Biochemist: A lone arginine stands out among the aspartates and glutamates of this site, on a thioredoxin-dependent peroxiredoxin from Chlamydiia.

The target sequence, possibly one domain of the protein, is: MSYKLNIGDQLPTFKGKDHTGHYFSSEDVMGGPIVMYFYPKDNTPGCTKEACSFRDHMDHFDAFDAIVIGVSPDNAQSHEAFIESHGLNFTLLTDESLDICRKFDVVKERQENGKNSPYIERTTFIIDSRGIIRWIERPVNVEGHTERVLKALKESSER

The starting minibinder, 94 residues long, is: MDVKERLEKIKEFFKENLPDYEENFELFEEAVENGNPELFKEFAKEAAEKLKEKLKKSKDRRKRRRIRMLFDQLHKIYAFVLRRKKEERERERR

Predicted structure:
């Protein structure tokens, strides 16, 4: 399997909007740990389980001063509803154009009903304070995922 | 970190960066104390707009990240108030 973005690489520069329509830049999150995860669609069972697991473990991410960011192609209205329905407690970025997803190399093609269509490979990155990718899970196994992310954060902070 | 600690962090940040808005911080505390997510969201939106203006003007990466962490703290408090309100409604139906 060949990916364009790997452990040891600098995070791609990106700009976008969060769920409230406020501007968000990759430069805004530099200087501390970043957990950035990509998922296909708000309010589907797997994506809900994943988001709720991050929500439930948020005190542990806070202990690392880590910023957790979720990214999907959904618009701001969908993200806002997803947050409110489940009490999500971290930033969701809109990526309707797939510009961010393509920069992180998480877009794949699927043939569905005779059409090629893009879809998001569920992926999580840990990025250090200098913007270097230190850990990747792709594709994500939603079961036990957040615990694996926290273990990886702990191991990188002990260096 | 419990909600009280998050509110204190936000309050300290407002003292340093949004002193004109500090006087309204009691409204945040009241919305949390009374379990009123709609009121909290209204105050958080106003605060977020003021912080957005500071973010646009700042070129200092440490300050930009601190502002983004404050957005995260506001989110976390809102999520807490939402969940408490939903749990109260569920208990009342039983």
């Amino acid at each position: 399997m060949s990916y364009k973005l790997n452990i040891g690489d600098q995070l791609p520069t990106f700009k976008g909007k969060d769920h409230t329509g406020h501007y968000f830049s990759s430069e805004d999150v530099m200087g501390g740990p970043i957990v950035m995860y990509f998922y296909p669609k708000d309010n589907t069972p797997g994506c809900t389980k994943e988001a709720c697991s991050f929500r439930d473990h948020m005190d542990h991410f806070d202990a690392f001063d880590a910023i957790v960011i979720g990214v999907s192609p959904d618009n701001a209205q969908s993200h806002e509803a997803f947050i409110e329905s489940h009490g999500l407690n971290f930033t969701l970025l809109t990526d309707e154009s797939l510009d961010i997803c393509r920069k992180f190399d998480v877009v794949k093609e699927r043939q569905e009903n005779g059409k090629n269509s893009p879809y998001i490979e569920r992926t999580t990155f840990i990025i250090d304070s200098r913007g270097i990718i230190r850990w990747i899970e792709r594709p994500v196994n939603v079961e036990g995922h957040t615990e694996r992310v926290l273990k990886a954060l702990k191991e990188s902070s002990e260096r | 970190m419990d909600v009280k600690e998050r509110l204190e962090k936000i309050k300290e940040f407002f003292k340093e960066n949004l002193p004109d808005y500090e006087e309204n911080f009691e409204l945040f505390e009241e919305a949390v104390e009374n379990g009123n997510p709609e009121l909290f969201k209204e105050f958080a939106k106003e605060a977020a707009e003021k912080l957005k203006e500071k973010l646009k003007k700042s070129k200092d990466r440490r300050k930009r990240r601190r502002i983004r962490m404050l957005f995260d703290q506001l989110h976390k408090i809102y999520a807490f108030v939402l969940r408490r309100k939903k749990e109260e409604r569920e208990r009342e139906r039983r």

How do they meet?

Structural biologist: Mainly through the binder's fourth helix, with help from its third helix and its N-terminal end. That arginine is target R55. Every structure and binding outcome here is computed rather than measured.

Biochemist: What does the binder substitution R83→Q do?

Structural biologist: It performs about like the starting design in silico and is not kept. Binder R83, in helix 4, rests against target G87, near the like charge of target R55. Glutamine removes that repulsion but makes no lasting contact, so the effects may cancel.

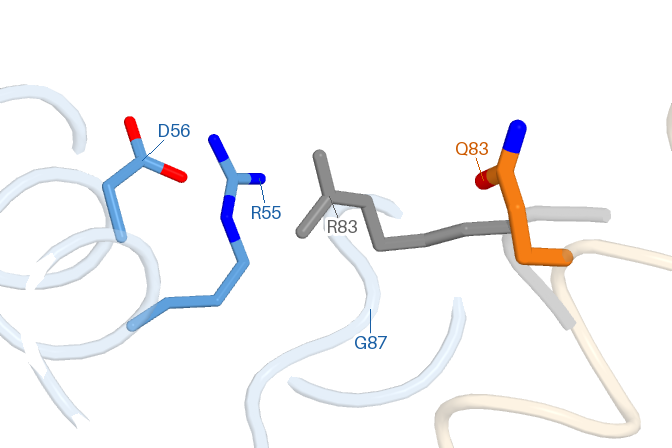
R83→Q near target R55, D56 and G87, with the old side chain gray, the new one orange and target residues blue. In every panel, a dashed line is a polar contact in that particular model; a bond that most other predictions lack is treated as absent in the text.

Biochemist: And R6→W/R64→K/L82→E?

Structural biologist: That underperforms badly in silico. Originally, binder R6 in helix 1 forms salt bridges with target D59 and D62, while in helix 4, R64 pairs with target D28 and L82 lies against target E84. The variant cannot be placed reliably, so lost bridges and repulsion between glutamates are only plausible causes.

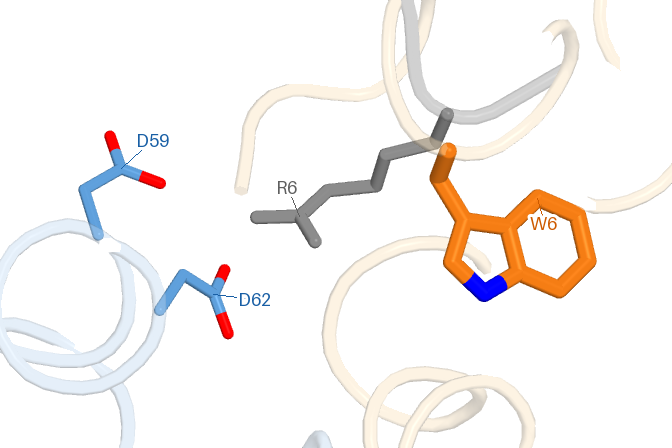
R6→W laid onto the earlier design's pose, beside target D59 and D62.

Biochemist: How about K76→Q alone?

Structural biologist: It underperforms in the prediction. This helix 4 lysine touches target M58 and N89 and pairs with target D62. Glutamine keeps N89, loses M58 and trades the salt bridge for a hydrogen bond, suggesting that lysine's charge and reach are useful here.

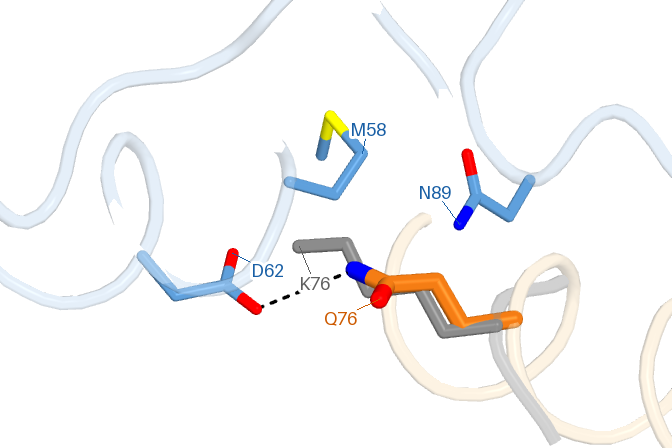
K76→Q with target M58, D62 and N89.

Biochemist: What comes of E49→D/L55→K/R61→S?

Structural biologist: It roughly ties in silico, so the start remains the best design so far. In helix 3, binder D49 hydrogen-bonds to target H22, which glutamate only grazes, and K55 adds a salt bridge to target D28 and a hydrogen bond to the target's Y23 backbone. In helix 4, S61 gives up arginine's contact with target M30. The added polar contacts bring no net gain.

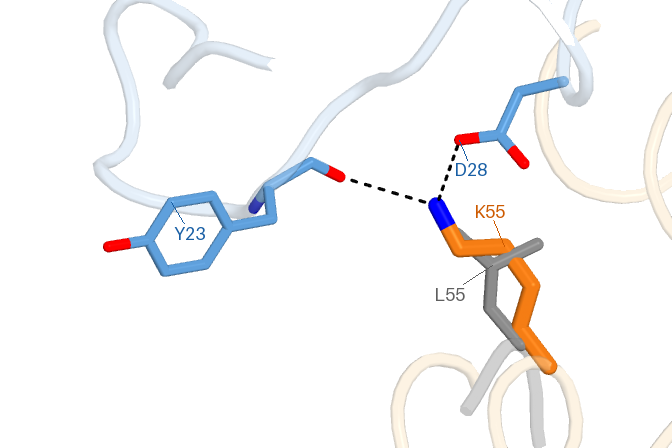
L55→K with target Y23 and D28.

Biochemist: And L55→Y/R61→N/R65→T?

Structural biologist: The computed result is again about level. Binder R65, in helix 4, hydrogen-bonds to the backbone of target V29, G32, P33 and D65; threonine bonds only to that of target G31. Binder Y55 and N61 hold no steady contacts. However, the binder shifts and its K52 pairs with target D28, which may compensate.

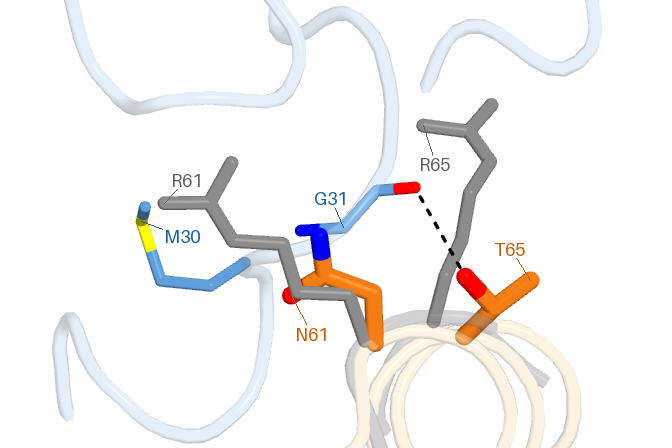
R65→T/R61→N near target M30 and G31, with the old binder laid onto the new pose.

Biochemist: What happens with A48→S/R65→S/R68→H?

Structural biologist: This step underperforms in silico. Binder R68, in helix 4, bridges to target D18 and D28; histidine loses both and lies against target G32 and I67 in a shifted pose. Binder S65 merely touches target G31, and S48 in helix 3 has no steady partner. Losing either arginine could be responsible.

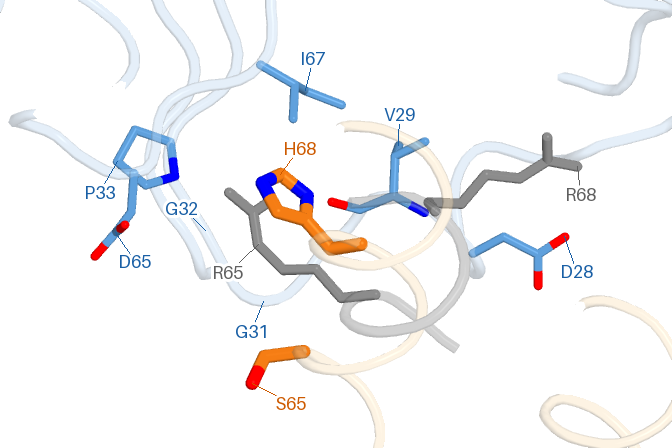
R65→S/R68→H with target D28, V29, G31, G32, P33, D65 and I67.

Biochemist: And R65→S/L82→M/R83→Y?

Structural biologist: It also underperforms computationally. Binder S65 reaches only target G31, M82 keeps leucine's contact with target E84, and Y83 just brushes target G87. The pose shifts, separating binder R68 from target D18. The threonine variant tolerates similar losses, so these contacts don't fully explain the drop.

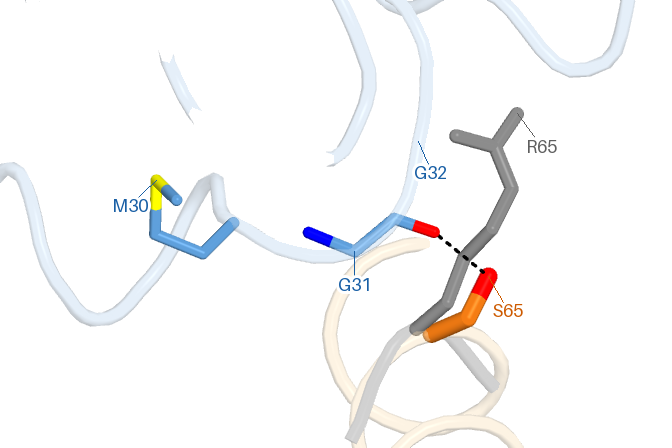
R65→S near target M30, G31 and G32, with the old binder laid onto the new pose.

Biochemist: How does R61→H/R64→K/H75→D fare?

Structural biologist: In silico, it underperforms. Binder H75, in helix 4, nestles among target H19, I83, N89 and F90; aspartate retains only the hydrogen bond to H19. Binder K64 touches target D28 without a salt bridge, and H61 meets target E27 instead of M30. The lost ring packing and lost bridge may both matter.

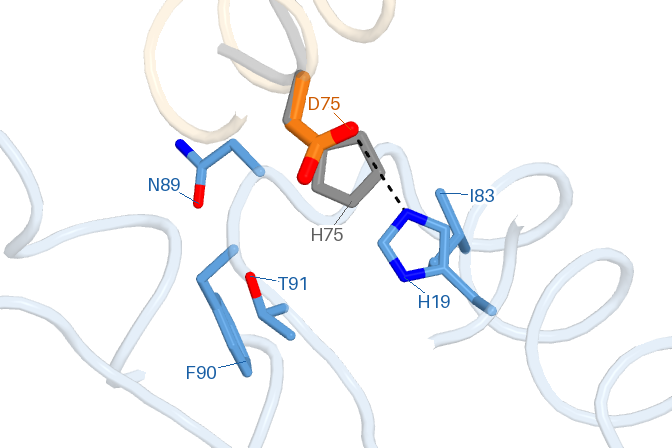
H75→D with target H19, I83, N89, F90 and T91.

Biochemist: What about K41→E/F71→A/A79→F?

Structural biologist: It underperforms by a wide margin in silico, with no dependable placement. Binder K41, in helix 3, pairs with target E80 and E84, which would probably repel glutamate. In helix 4, A79 sits against target G87 and N89, where phenylalanine may not fit. Binder F71 has no steady target contact, though it could support the fold.

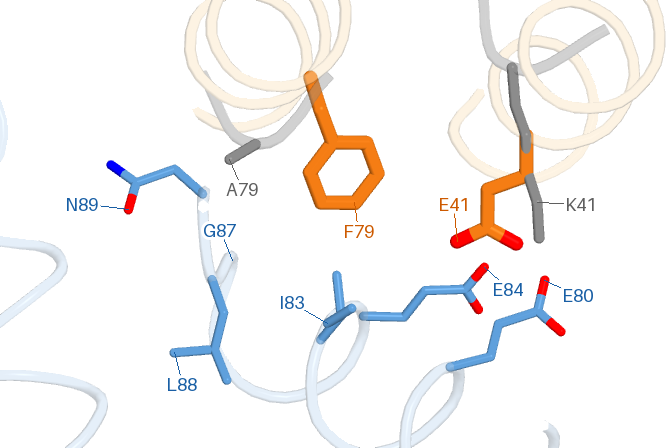
A79→F/K41→E laid onto the earlier design's pose, near target E80, E84, G87 and N89.

Biochemist: And M1→I/R65→E/K76→E?

Structural biologist: This heavily underperforms in the prediction, leaving the pose uncertain. Binder M1, at the N-terminus, originally has a backbone hydrogen bond with target D59. The other substitutions reverse charges facing the target's backbone around G32 and its D62 carboxylate. Both seem poor settings for glutamate, though neither is tested alone.

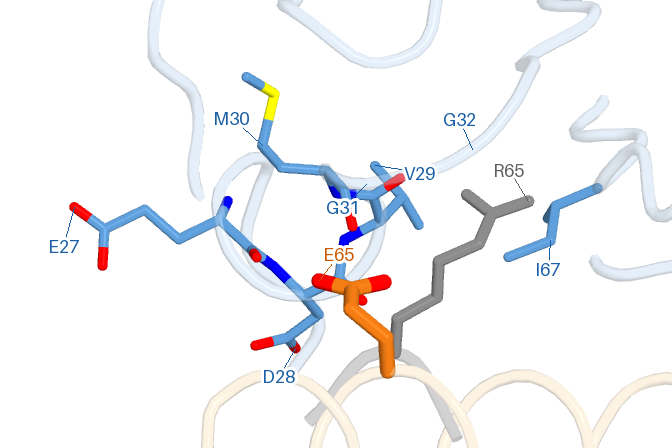
R65→E laid onto the earlier design's pose, near target E27 through G32 and I67.

Biochemist: What does R65→L/D72→L/R83→D give?

Structural biologist: Another design that greatly underperforms in silico and has no trustworthy pose. Leucine cannot make the side-chain hydrogen bonds of binder R65. Binder D72, in helix 4, only grazes target T91 beforehand. Aspartate at binder position 83 might suit target R55, but any such benefit is hidden in this combination.

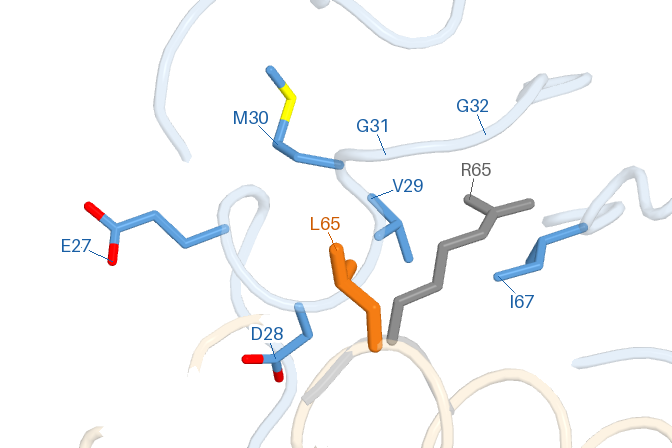
R65→L laid onto the earlier design's pose, near target E27 through G32 and I67.

Biochemist: And K52→Q/L82→I/R83→L?

Structural biologist: It far outperforms the start in silico and becomes the best design so far, with all three substitutions carried forward. In helix 3, K52 hardly reaches target H22, whereas Q52 lies against target H22 and Y23 and hydrogen-bonds to the latter's backbone. Binder I82 still touches target E84. Binder L83 sheds the charge near target R55 while, unlike glutamine, staying against target G87. That is plausible chemistry, but no single substitution can take the credit.

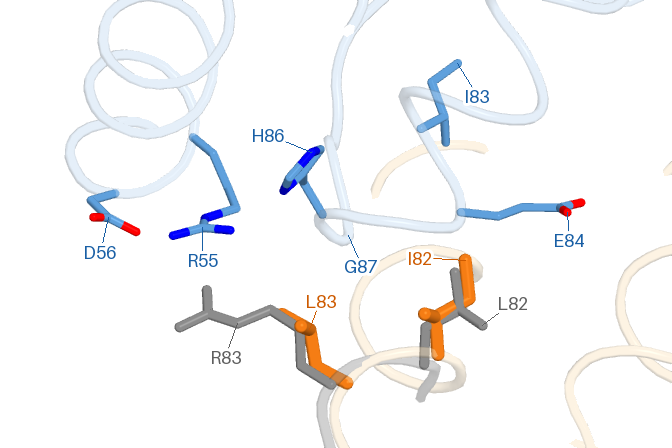
R83→L/L82→I with target R55, D56, I83, E84, H86 and G87.

Biochemist: From there, what does R61→H/R64→M/R68→N do?

Structural biologist: It sharply underperforms that design in silico. Binder M64 and N68 still touch target D28, but the salt bridges to target D18 and D28 are gone, and H61 leaves target M30. A new hydrogen bond from N68 to target H22 apparently cannot replace positive charge at this acidic patch.

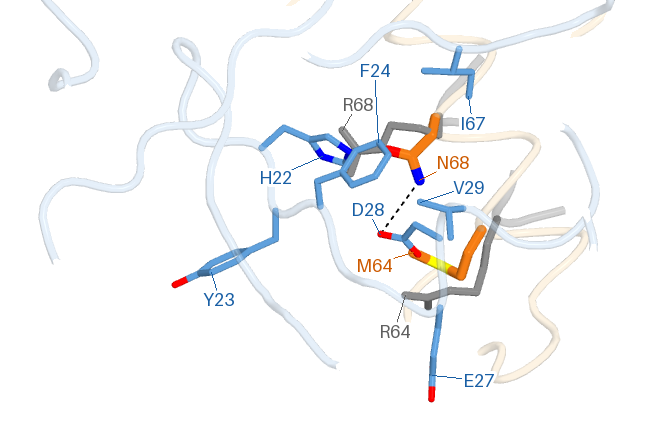
R68→N/R64→M with target H22, Y23, F24, E27, D28, V29 and I67.

Biochemist: And D72→N alone?

Structural biologist: It underperforms severely in the prediction. In the best design so far, binder D72 hydrogen-bonds to target T91; asparagine lies against target I67 instead. The binder shifts, its R64 loses the bridge to target D28, and its R65 releases the backbone of target V29 and G32. A nearly identical shape with different charge and bonding seems enough to unsettle the helix's position.

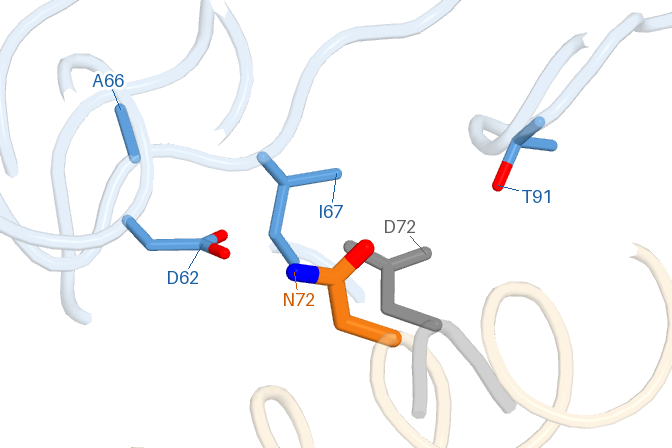
D72→N with target D62, A66, I67 and T91.

Biochemist: How about L55→H/R61→L/R68→I?

Structural biologist: That step underperforms in silico. Binder I68 fits against target F24, D28 and I67, but lacks arginine's salt bridges and its bond to the target's Y23 backbone. Binder H55 and L61 lose the contacts with target D28 and M30, respectively. Every replacement of R68 so far accompanies a decline, though always alongside other substitutions.

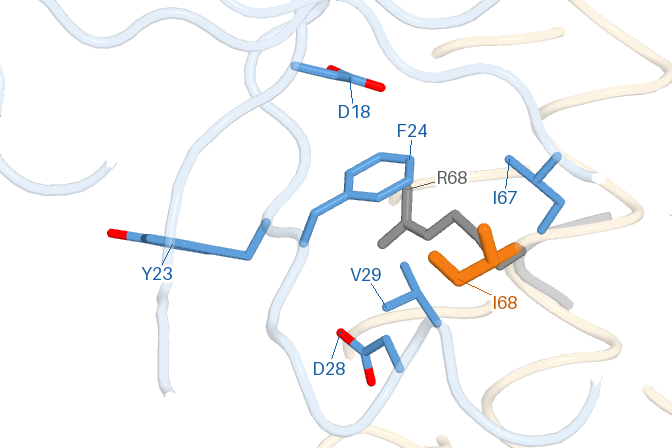
R68→I with target D18, Y23, F24, D28, V29 and I67.

Biochemist: What does R65→H do by itself?

Structural biologist: Computationally, it underperforms by a lot. Yet histidine keeps the packing on target G31, G32 and I67, and of the backbone hydrogen bonds loses only that to target P33. Elsewhere, binder R68 and L83 lose packing against target D28 and G87, respectively. These modest changes don't readily explain so large a fall.

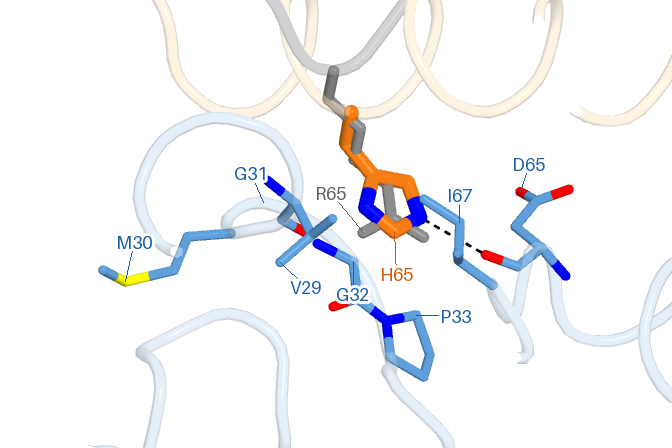
R65→H with target V29 through P33, D65 and I67.

Biochemist: And A79→G?

Structural biologist: It outperforms the best design so far in silico and is carried forward. Alanine presses against target G87 and N89, while glycine only skims that loop. Meanwhile, binder H75 gains packing against target F90, and binder Y78 and I82 against target I83. Removing the methyl group may let these neighbours settle closer, despite glycine's usual cost to helix stability.

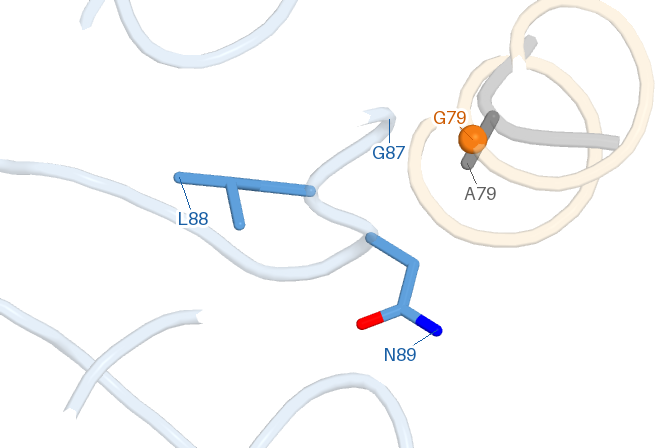
A79→G with target G87, L88 and N89.

Biochemist: What about A48→K?

Structural biologist: It about matches the best design so far in silico and is not kept. Lysine lies along target H22, which alanine scarcely reaches, while binder K86 loses its hydrogen bond to the target's S85 backbone, perhaps an even trade.

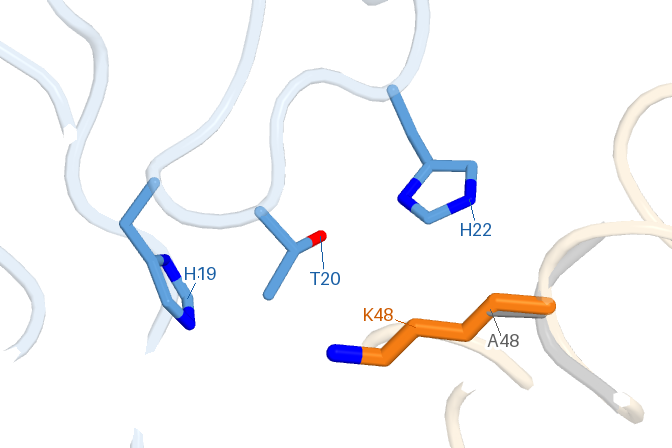
A48→K with target H19, T20 and H22.

Biochemist: Which design comes out best overall?

Structural biologist: The one carrying K52→Q/A79→G/L82→I/R83→L, which far outperforms the start in silico and has a confidently predicted interface.

Its sequence is: MDVKERLEKIKEFFKENLPDYEENFELFEEAVENGNPELFKEFAKEAAEKLQEKLKKSKDRRKRRRIRMLFDQLHKIYGFVILRKKEERERERR

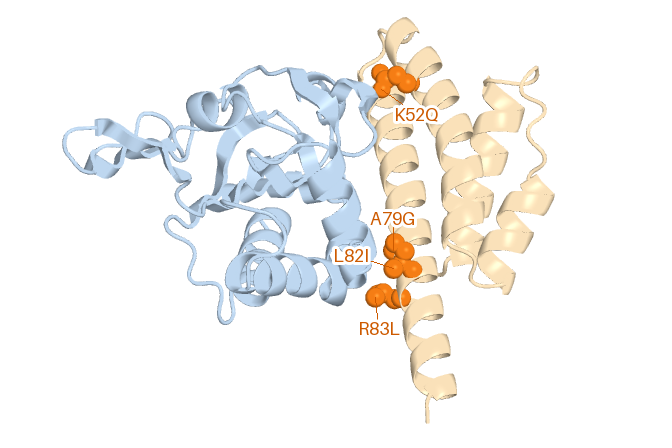
The whole final complex, with the target pale blue, the binder pale orange and side chains that differ from the start as orange spheres.

Biochemist: So what does this target want from a binder?

Structural biologist: The predictions favor positive side chains facing its carboxylates: binder R6 at target D59 and D62, K41 at target E80 and E84, R64 and R68 at target D28, and K76 at target D62. Of these, only K76 is tested alone. Single substitutions also favor arginine over histidine at binder position 65, against the target's backbone, aspartate over asparagine at 72, and glycine over alanine at 79.

Binder H75 and Y78 supply ring packing, and Q52, I82 and L83 are favored as a group, combining a hydrogen bond to the target's backbone with uncharged packing. The predictions argue against acidic replacements for the salt-bridging residues, stripping positive charge from around target D28, and bulk at binder position 79, although those warnings rest on combined substitutions.